The target was a DUF3892 domain-containing protein from Candidatus Saccharibacteria.

Target sequence: MAVRIRAITKPEGDERYEAISHYWANDVRGILIPLERNWFIDWLDANGTYAFVSEDGDEARCDVKYNGHVRFLQTRADASRANNLLNLPRKRL

Starting nanobody, numbered sequentially along the chain: QVQLVESGGGLVQAGGSLRLSCAASERTSGIAAMGWFRQAPGKEREFVAAIVYLGGNTDYADSVKGRFTISRDNNKNTISLQMNSLKPEDTAVYYCAAQRSGSRFRGAESYDHWGQGTQVTVSS

Co-folded model of the target and the binder:
């Protein structure tokens, strides 16, 4: 149903949400796979669902944002919690 | 490297059935989707079917919808294509393909790994 993002791919040193190229989630096999940003956003929309980040049982939803050039996922503003896309482990393709 | 091995091709009469299988090597971490393409003599390689592992979604070319079924088995990274009600225009070399990033793109350019192909010939 909703998709937990467990890792991200982005250029080192770029700390913008829109710099994330891939989100990583477990698939129906239980394997952690990379999901290209545009495809994943389209998939979430087509399935009427959302992505989230989770730490220690706490969840933070991700919103789809558009900056005039690209669509991207952004964790809801919660500067007081550790649940943030940009705090997730990095994974290379 | 991912290695893909197809099996199950052959000669069959129109109206008949074949089942293709494709096994991916155990070195296939990060495969997000697998699919089948085909290429008939004198034609471009065309999309047949794919399965996307995130939600288990399947997609089919209009020309095979209702006749072909792509499935995965309990062994990870293995897919099959059940081909029913075969027609002479289904004659082609069938290729198994895999992509590492999750994409529903039907173009061959989005697939990173390809098998050798298996011939399917449907006689009238």
């Amino acid at each position: 149903m909703a998709v937990r993002i467990r890792a991200i791919t982005k250029p080192e040193g770029d700390e913008r949400y829109e710099a994330i190229s891939h989100y990583w989630a477990n698939d129906v096999r239980g394997i952690l796979i990379p999901l290209e940003r545009n495809w994943f956003i389209d998939w979430l929309d087509a399935n009427g669902t959302y992505a989230f980040v989770s730490e220690d049982g706490d969840e933070a939803r991700c919103d789809v944002k558009y900056n005039g050039h690209v669509r991207f996922l952004q964790t809801r503003a919660d500067a007081s919690r550790a649940n943030n896309l940009l705090n997730l482990p990095r994974k290379r393709l | 490297q991912v290695q893909l091995v197809e099996s199950g091709g052959g000669l069959v009469q129109a109206g008949g059935s074949l089942r293709l299988s494709c096994a991916a090597s155990e070195r296939t971490s990060g495969i997000a989707a697998m699919g089948w393409f085909r290429q008939a003599p004198g034609k471009e390689r065309e999309f047949v079917a794919a399965i996307v592992y995130l939600g288990g979604n399947t997609d089919y070319a209009d020309s095979v919808k209702g006749r072909f079924t792509i499935s995965r088995d309990n062994n990870k990274n293995t897919i099959s294509l059940q081909m029913n009600s075969l027609k002479p225009e289904d004659t082609a070399v069938y290729y198994c393909a895999a992509q590492r990033s999750g994409s529903r793109f039907r173009g061959a350019e989005s697939y990173d790994h390809w098998g050798q192909g298996t011939q399917v010939t449907v006689s009238s």

All structures and effects described here came from a computational model and remain predictions, unverified by experiment.

The first mutant carried S103T in CDR3 of the binder, where serine only grazed target W39. Relative to the starting design, the swap strengthened the predicted association with the target. T103 packed against target E36, and binder G30 formed a backbone-to-backbone hydrogen bond with target L32, although binder N57 lost its hydrogen bond to target W43. Threonine probably helped by adding a little packing surface while keeping a small, polar side chain. This mutant became the reference, the best design so far, on which further swaps were made.

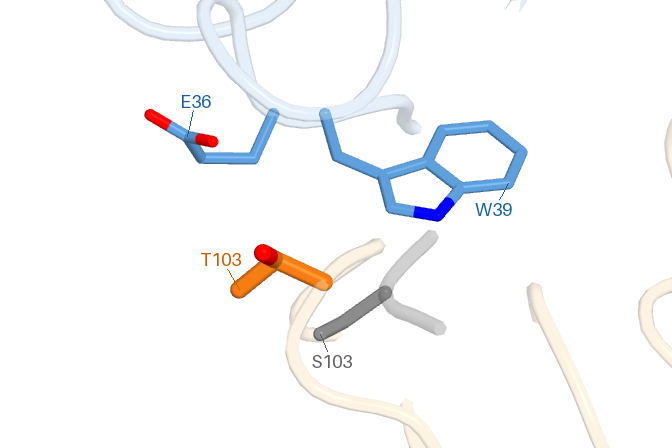
Binder S103T near target E36 and W39, with the old side chain in gray, the new one in orange and target residues in blue. Here and below, any dashes link polar atoms that lie close in one sampled model; the text goes by what most predictions agree on, which may be fewer bonds.

G30S changed the CDR1 glycine whose backbone paired with that of target L32. Engineered into the reference, it greatly loosened modelled binding. S30 made no lasting contact with the target. CDR3 also rearranged its contacts: binder S101 and G102 engaged target P34, but the S101 backbone bond to target H22 and the T103 packing on target E36 disappeared. Binder N57 regained its bond to target W43. Glycine can adopt backbone angles that are unfavorable for serine, and the pairing with L32 may have depended on that freedom. G30 was retained.

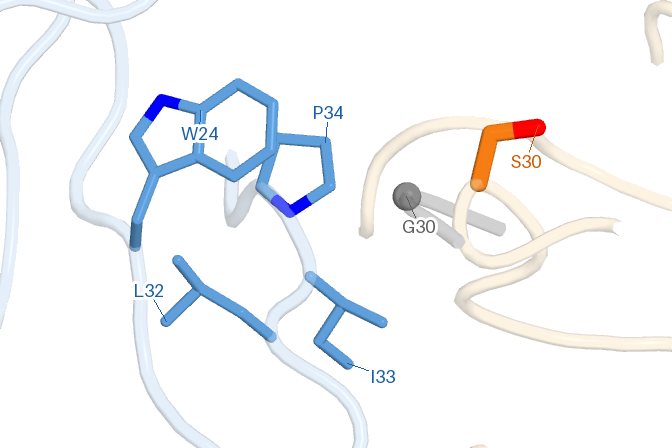
Binder G30S with target W24, L32, I33 and P34.

G102A added a methyl group to a CDR3 residue that shared a backbone hydrogen bond with target E36. The binder bearing it outperformed the reference in the predictions by a wide margin. A102 paired with the backbones of both P34 and E36 in a target strand, and packed against target L35 and W39. Binder S101 now rested on target P34, and binder N57 both packed on and hydrogen-bonded to target W43. The G30–L32, S101–H22 and T103–E36 contacts (binder residue first) were lost. The methyl group probably filled a small hydrophobic space between strand and helix while steadying the loop for backbone pairing. This mutant became the reference.

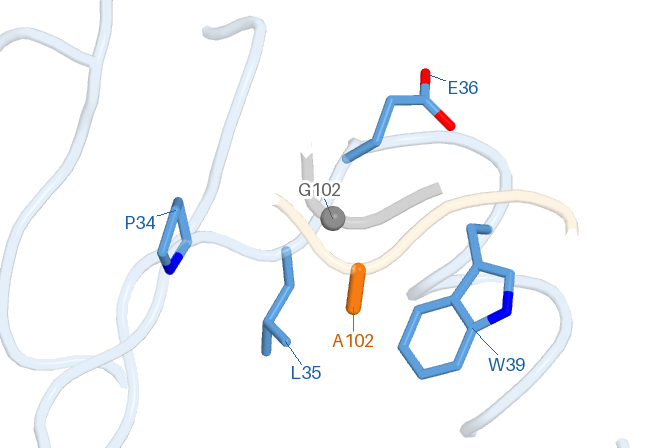
Binder G102A with target P34, L35, E36 and W39.

F105Y placed a hydroxyl on a CDR3 ring that lay just within reach of target W39. In essence, the swap left predicted binding where it was. Tyrosine made the same glancing contact, and binder N57 no longer packed on target W43. The position appeared too peripheral for the hydroxyl to matter, and the reference was unchanged.

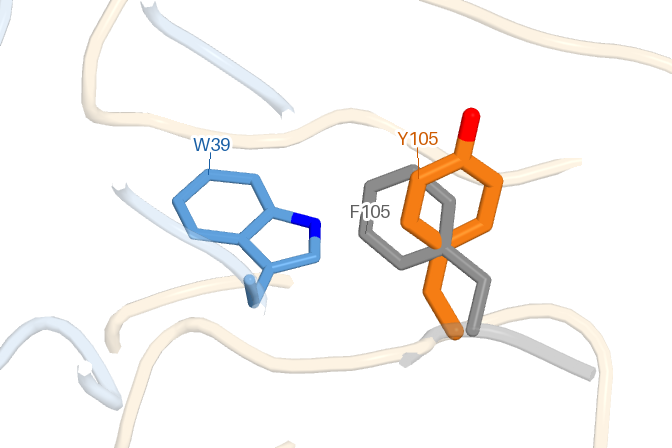
Binder F105Y with target W39.

S101G removed the CDR3 side chain that packed on target P34. With this swap, the binder's expected affinity fell sharply. G101 scarcely reached P34, and no other contact changed. Besides giving up packing surface, glycine may have made the loop more flexible immediately beside the backbone bonds of binder A102. The swap was not kept.

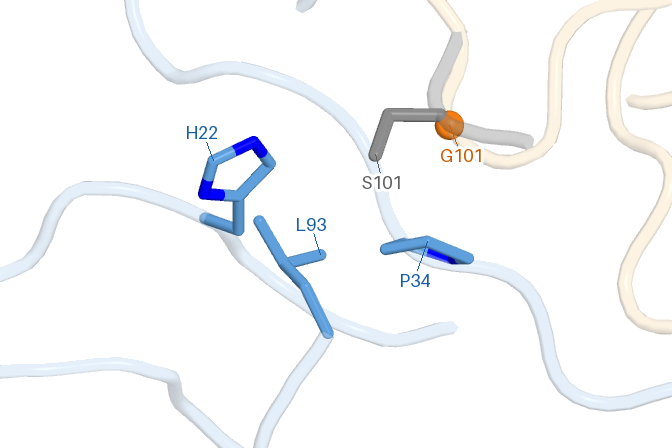
Binder S101G with target H22, P34 and L93.

T28S trimmed a CDR1 threonine that lightly brushed target I31. Relative to the reference, it did not appreciably alter the computed association. S28 formed a hydrogen bond to target R29, but such a bond at the rim of an interface competes with water and may have offered little net gain. The reference kept threonine.

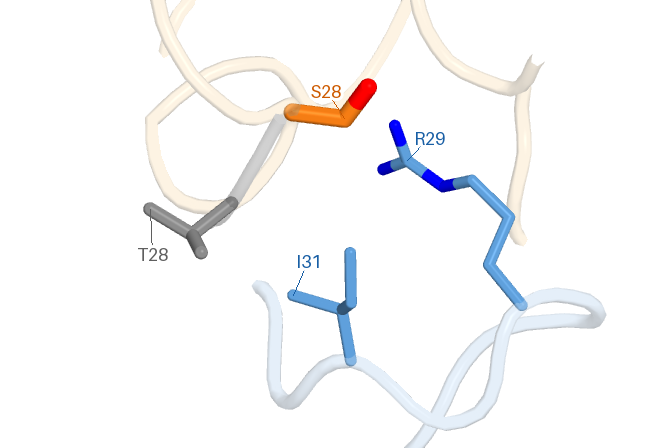
Binder T28S with target R29 and I31.

N57E introduced a negative charge in CDR2, where asparagine packed on and hydrogen-bonded to W43 of the target helix. Built into the reference, it loosened predicted binding. E57 preserved both interactions with W43, so the contacts did not explain the decline. One possibility was the greater cost of partly removing water from a carboxylate than from a neutral amide. N57 stayed in place.

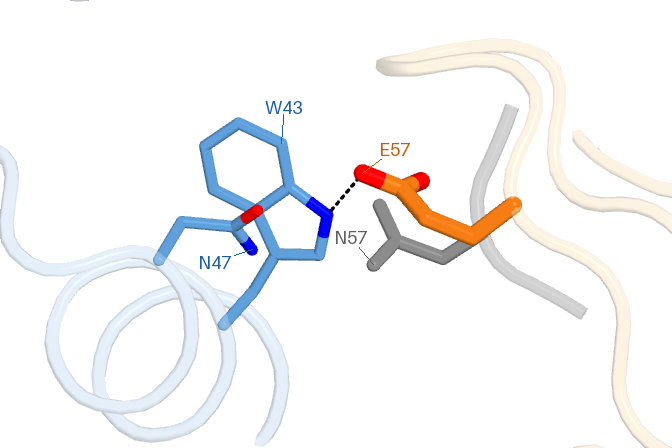
Binder N57E with target W43 and N47.

I31N exchanged a hydrophobic CDR1 side chain for a polar one, at a binder residue whose backbone hydrogen-bonded to target R29. The binder bearing it was predicted to perform much like the reference. N31 made the same bond, which suggested that the main chain supplied the useful interaction here. The swap was not carried forward.

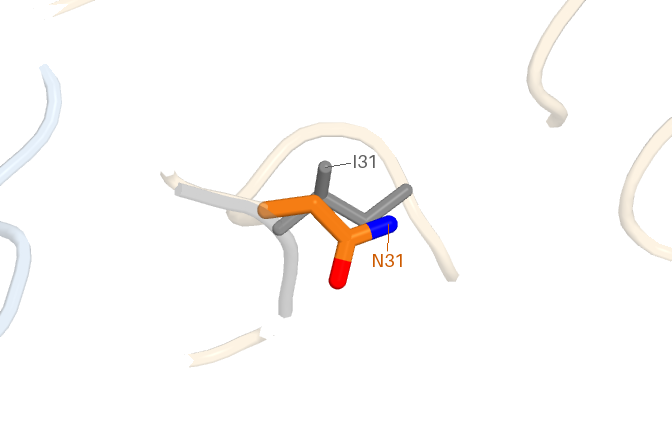
Close-up of the binder swap I31N.

L54H altered the CDR2 leucine that nestled among target L35, W39, F40 and W43. The swap pushed computed binding steeply downward. The mutant could not be placed reliably on the target, so no new contacts could be assigned. Leucine suited this cluster of aliphatic and aromatic side chains, whereas a flat, polar imidazole would probably fit poorly and bury unpaired hydrogen-bonding groups. The reference retained L54.

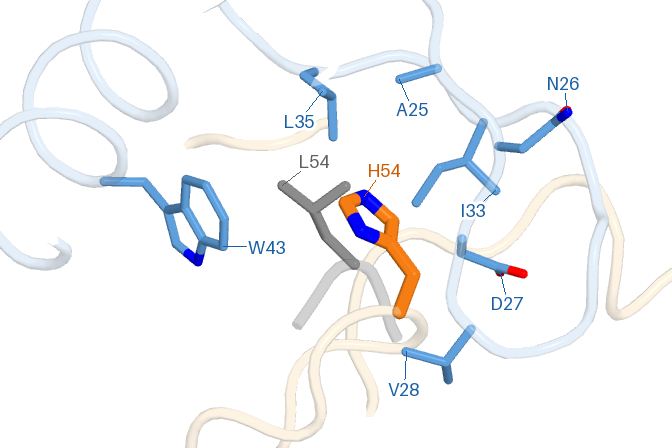
Binder L54H, laid onto the earlier design's pose, with target A25, N26, D27, V28, I33, L35 and W43.

A102W enlarged the CDR3 residue that paired with the backbone of target P34 and E36 and packed on target L35 and W39. When the binder carried tryptophan here, its expected affinity dropped greatly, and its position on the target became uncertain. Taken with the earlier glycine-to-alanine swap, this suggested a space that accommodated a methyl group but not an indole, whose bulk would hold the two backbones apart. Alanine was kept.

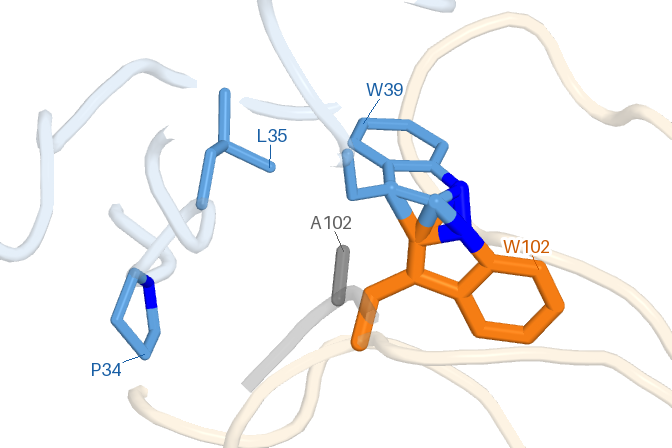
Binder A102W with target P34, L35 and W39.

I31V shortened the side chain of the binder's I31, which contacted target R29 through its backbone. Compared with the reference, the predicted association was essentially unaltered. V31 kept the hydrogen bond. Isoleucine, asparagine and valine thus behaved alike, consistent with a side chain that contributed little to the interface. The reference did not change.

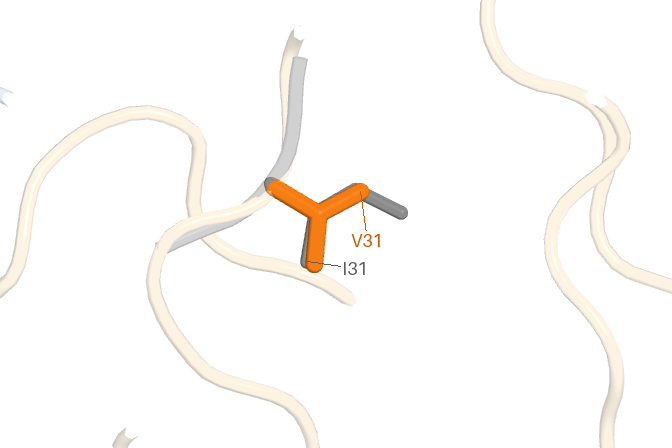
Close-up of the binder swap I31V.

Y53N replaced a CDR2 tyrosine that packed on target D27 and R29 and shared a backbone hydrogen bond with target V28. Introduced into the reference, it markedly loosened modelled binding. N53 maintained the D27 contact and the V28 bond but no longer packed on R29, and the backbone of binder I31 lost its bond to that arginine as well. The aromatic ring probably offered R29 a broad surface to lie against, positioning it for the CDR1 interaction. Tyrosine was retained.

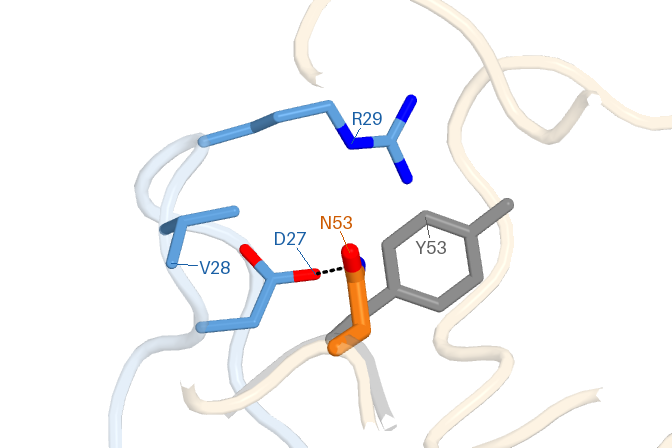
Binder Y53N with target D27, V28 and R29.

R100E reversed the charge of a CDR3 residue that had only marginal contact with target P34. In the predictions, the binder bearing it performed about as well as the reference. E100 was equally peripheral, and the tolerance of either charge suggested that this side chain mostly faced solvent. The reference kept arginine.

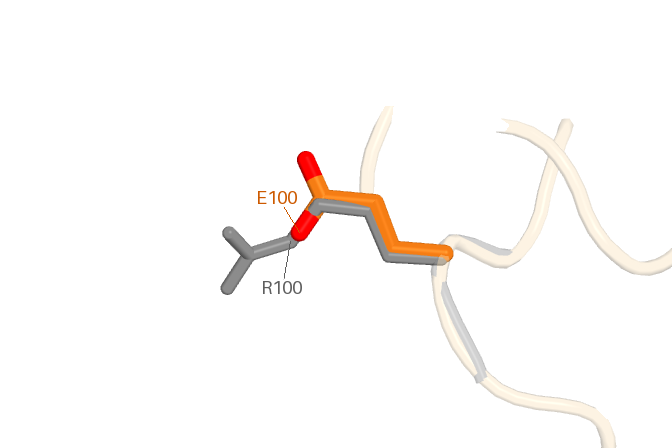
Close-up of the binder swap R100E.

T103I changed the CDR3 threonine that, in the current reference, hydrogen-bonded to target W39 through its backbone. The swap drove predicted binding far downward. I103 kept that bond, and binder framework residue R72 came to rest on target V28, but binder A102 lost its packing on target L35. The larger, nonpolar side chain may have nudged its neighbor out of position. Together with the serine and threonine results, this pointed to room for only a compact residue. T103 remained.

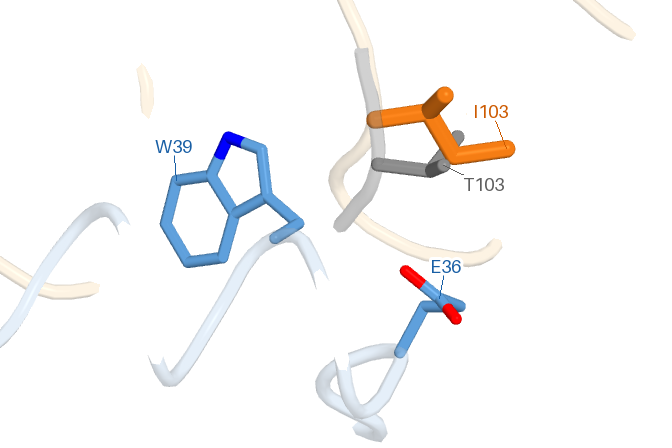
Binder T103I with target E36 and W39.

Y53P put proline in place of the CDR2 tyrosine that lay against target D27 and R29 and paired with the backbone of target V28. With proline here, the binder's expected affinity fell a long way. P53 lost all of these contacts and packed on target I33 instead. Binder F105 settled against target W39, but binder N57 lost its bond to target W43, and binder R72 came close to the like-charged target R29. Proline lacks both an aromatic ring and a backbone NH, which probably left it unable to support either the packing or the pairing. The swap was discarded.

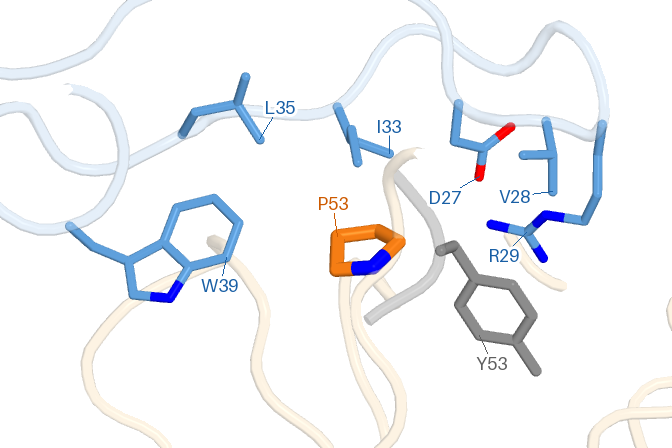
Binder Y53P with target D27, V28, R29, I33, L35 and W39.

S101V, F105Y and G107R were introduced together in CDR3. In the reference, S101 packed on target P34, F105 skimmed target W39, and G107 had no persistent target contact. The combination strengthened the computed association relative to the reference. V101 packed on both P34 and E36 of the target, while Y105 stayed marginal and R107 made no stable contact. Binder N57 lost its packing on target W43, and binder N77 lost a hydrogen bond to target R29. Wider packing by valine was a plausible explanation, given the cost of glycine at 101 and the neutrality of F105Y alone. However, neither S101V nor G107R was tested separately, so the gain could not be assigned to one swap. All three were carried into the new reference.

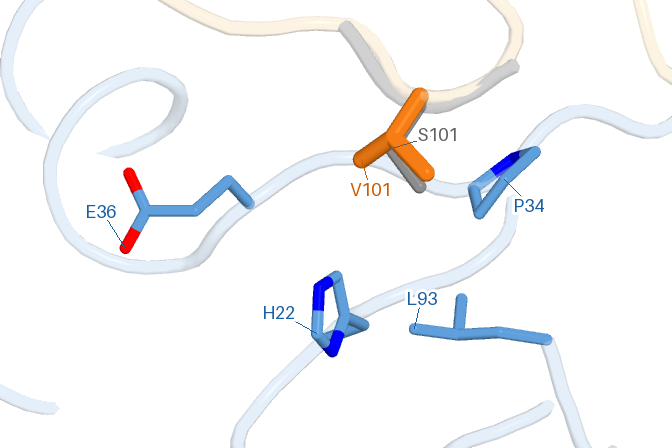
Binder S101V with target H22, P34, E36 and L93.

A32P changed a CDR1 alanine that packed on target I33. Engineered into the reference, it roughly preserved predicted binding. P32 packed on the same residue, suggesting that either small nonpolar side chain could serve and that the loop tolerated proline's restricted backbone. The swap was not adopted.

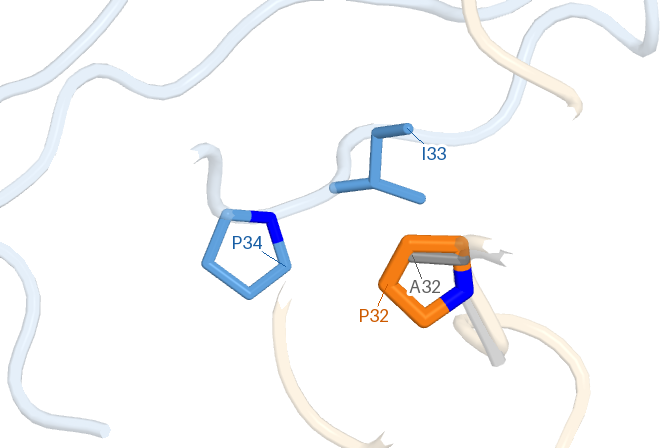
Binder A32P with target I33 and P34.

The best design overall therefore carried S101V, G102A, T103 in place of S103, F105Y and G107R, all in CDR3. It was predicted to bind far better than the starting nanobody, and its interface was modelled with confidence.

Final sequence: QVQLVESGGGLVQAGGSLRLSCAASERTSGIAAMGWFRQAPGKEREFVAAIVYLGGNTDYADSVKGRFTISRDNNKNTISLQMNSLKPEDTAVYYCAAQRVATRYRRAESYDHWGQGTQVTVSS

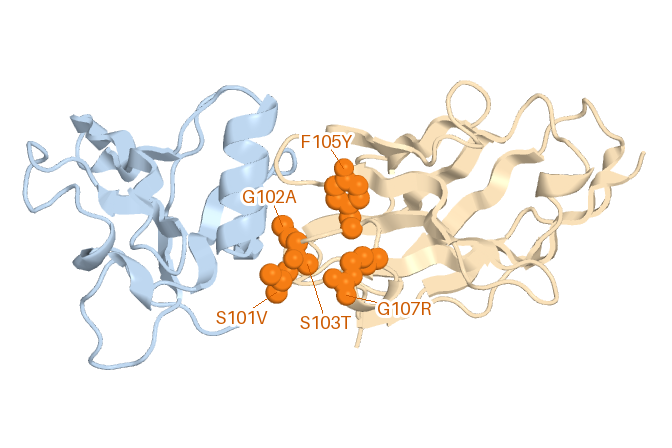
The whole final complex, with the target in pale blue, the binder in pale orange and side chains that differ from the start as orange spheres.

Overall, the predictions favored a binder that combined backbone pairing with closely fitted hydrophobic packing. CDR2 did best with leucine at 54, set among target L35, W39, F40 and W43, and with tyrosine at 53, lying against target D27 and R29 while pairing with V28. A neutral amide at binder 57 was preferred to a carboxylate beside target W43. In CDR3, alanine at 102 paired with target P34 and E36 and fitted against L35 and W39. It was best flanked by a small side chain at 101 that covered target P34 (valine in the best design) and by a compact threonine at 103.

Binder positions 28, 31, 32, 100 and 105 tolerated the swaps tried, with little predicted benefit. The changes to avoid were a polar ring at binder 54, loss of the aromatic ring at 53, negative charge at 57, bulk at 102 or 103, removal of the side chain at 101 and, in the early design where it was tested, serine in place of glycine at 30.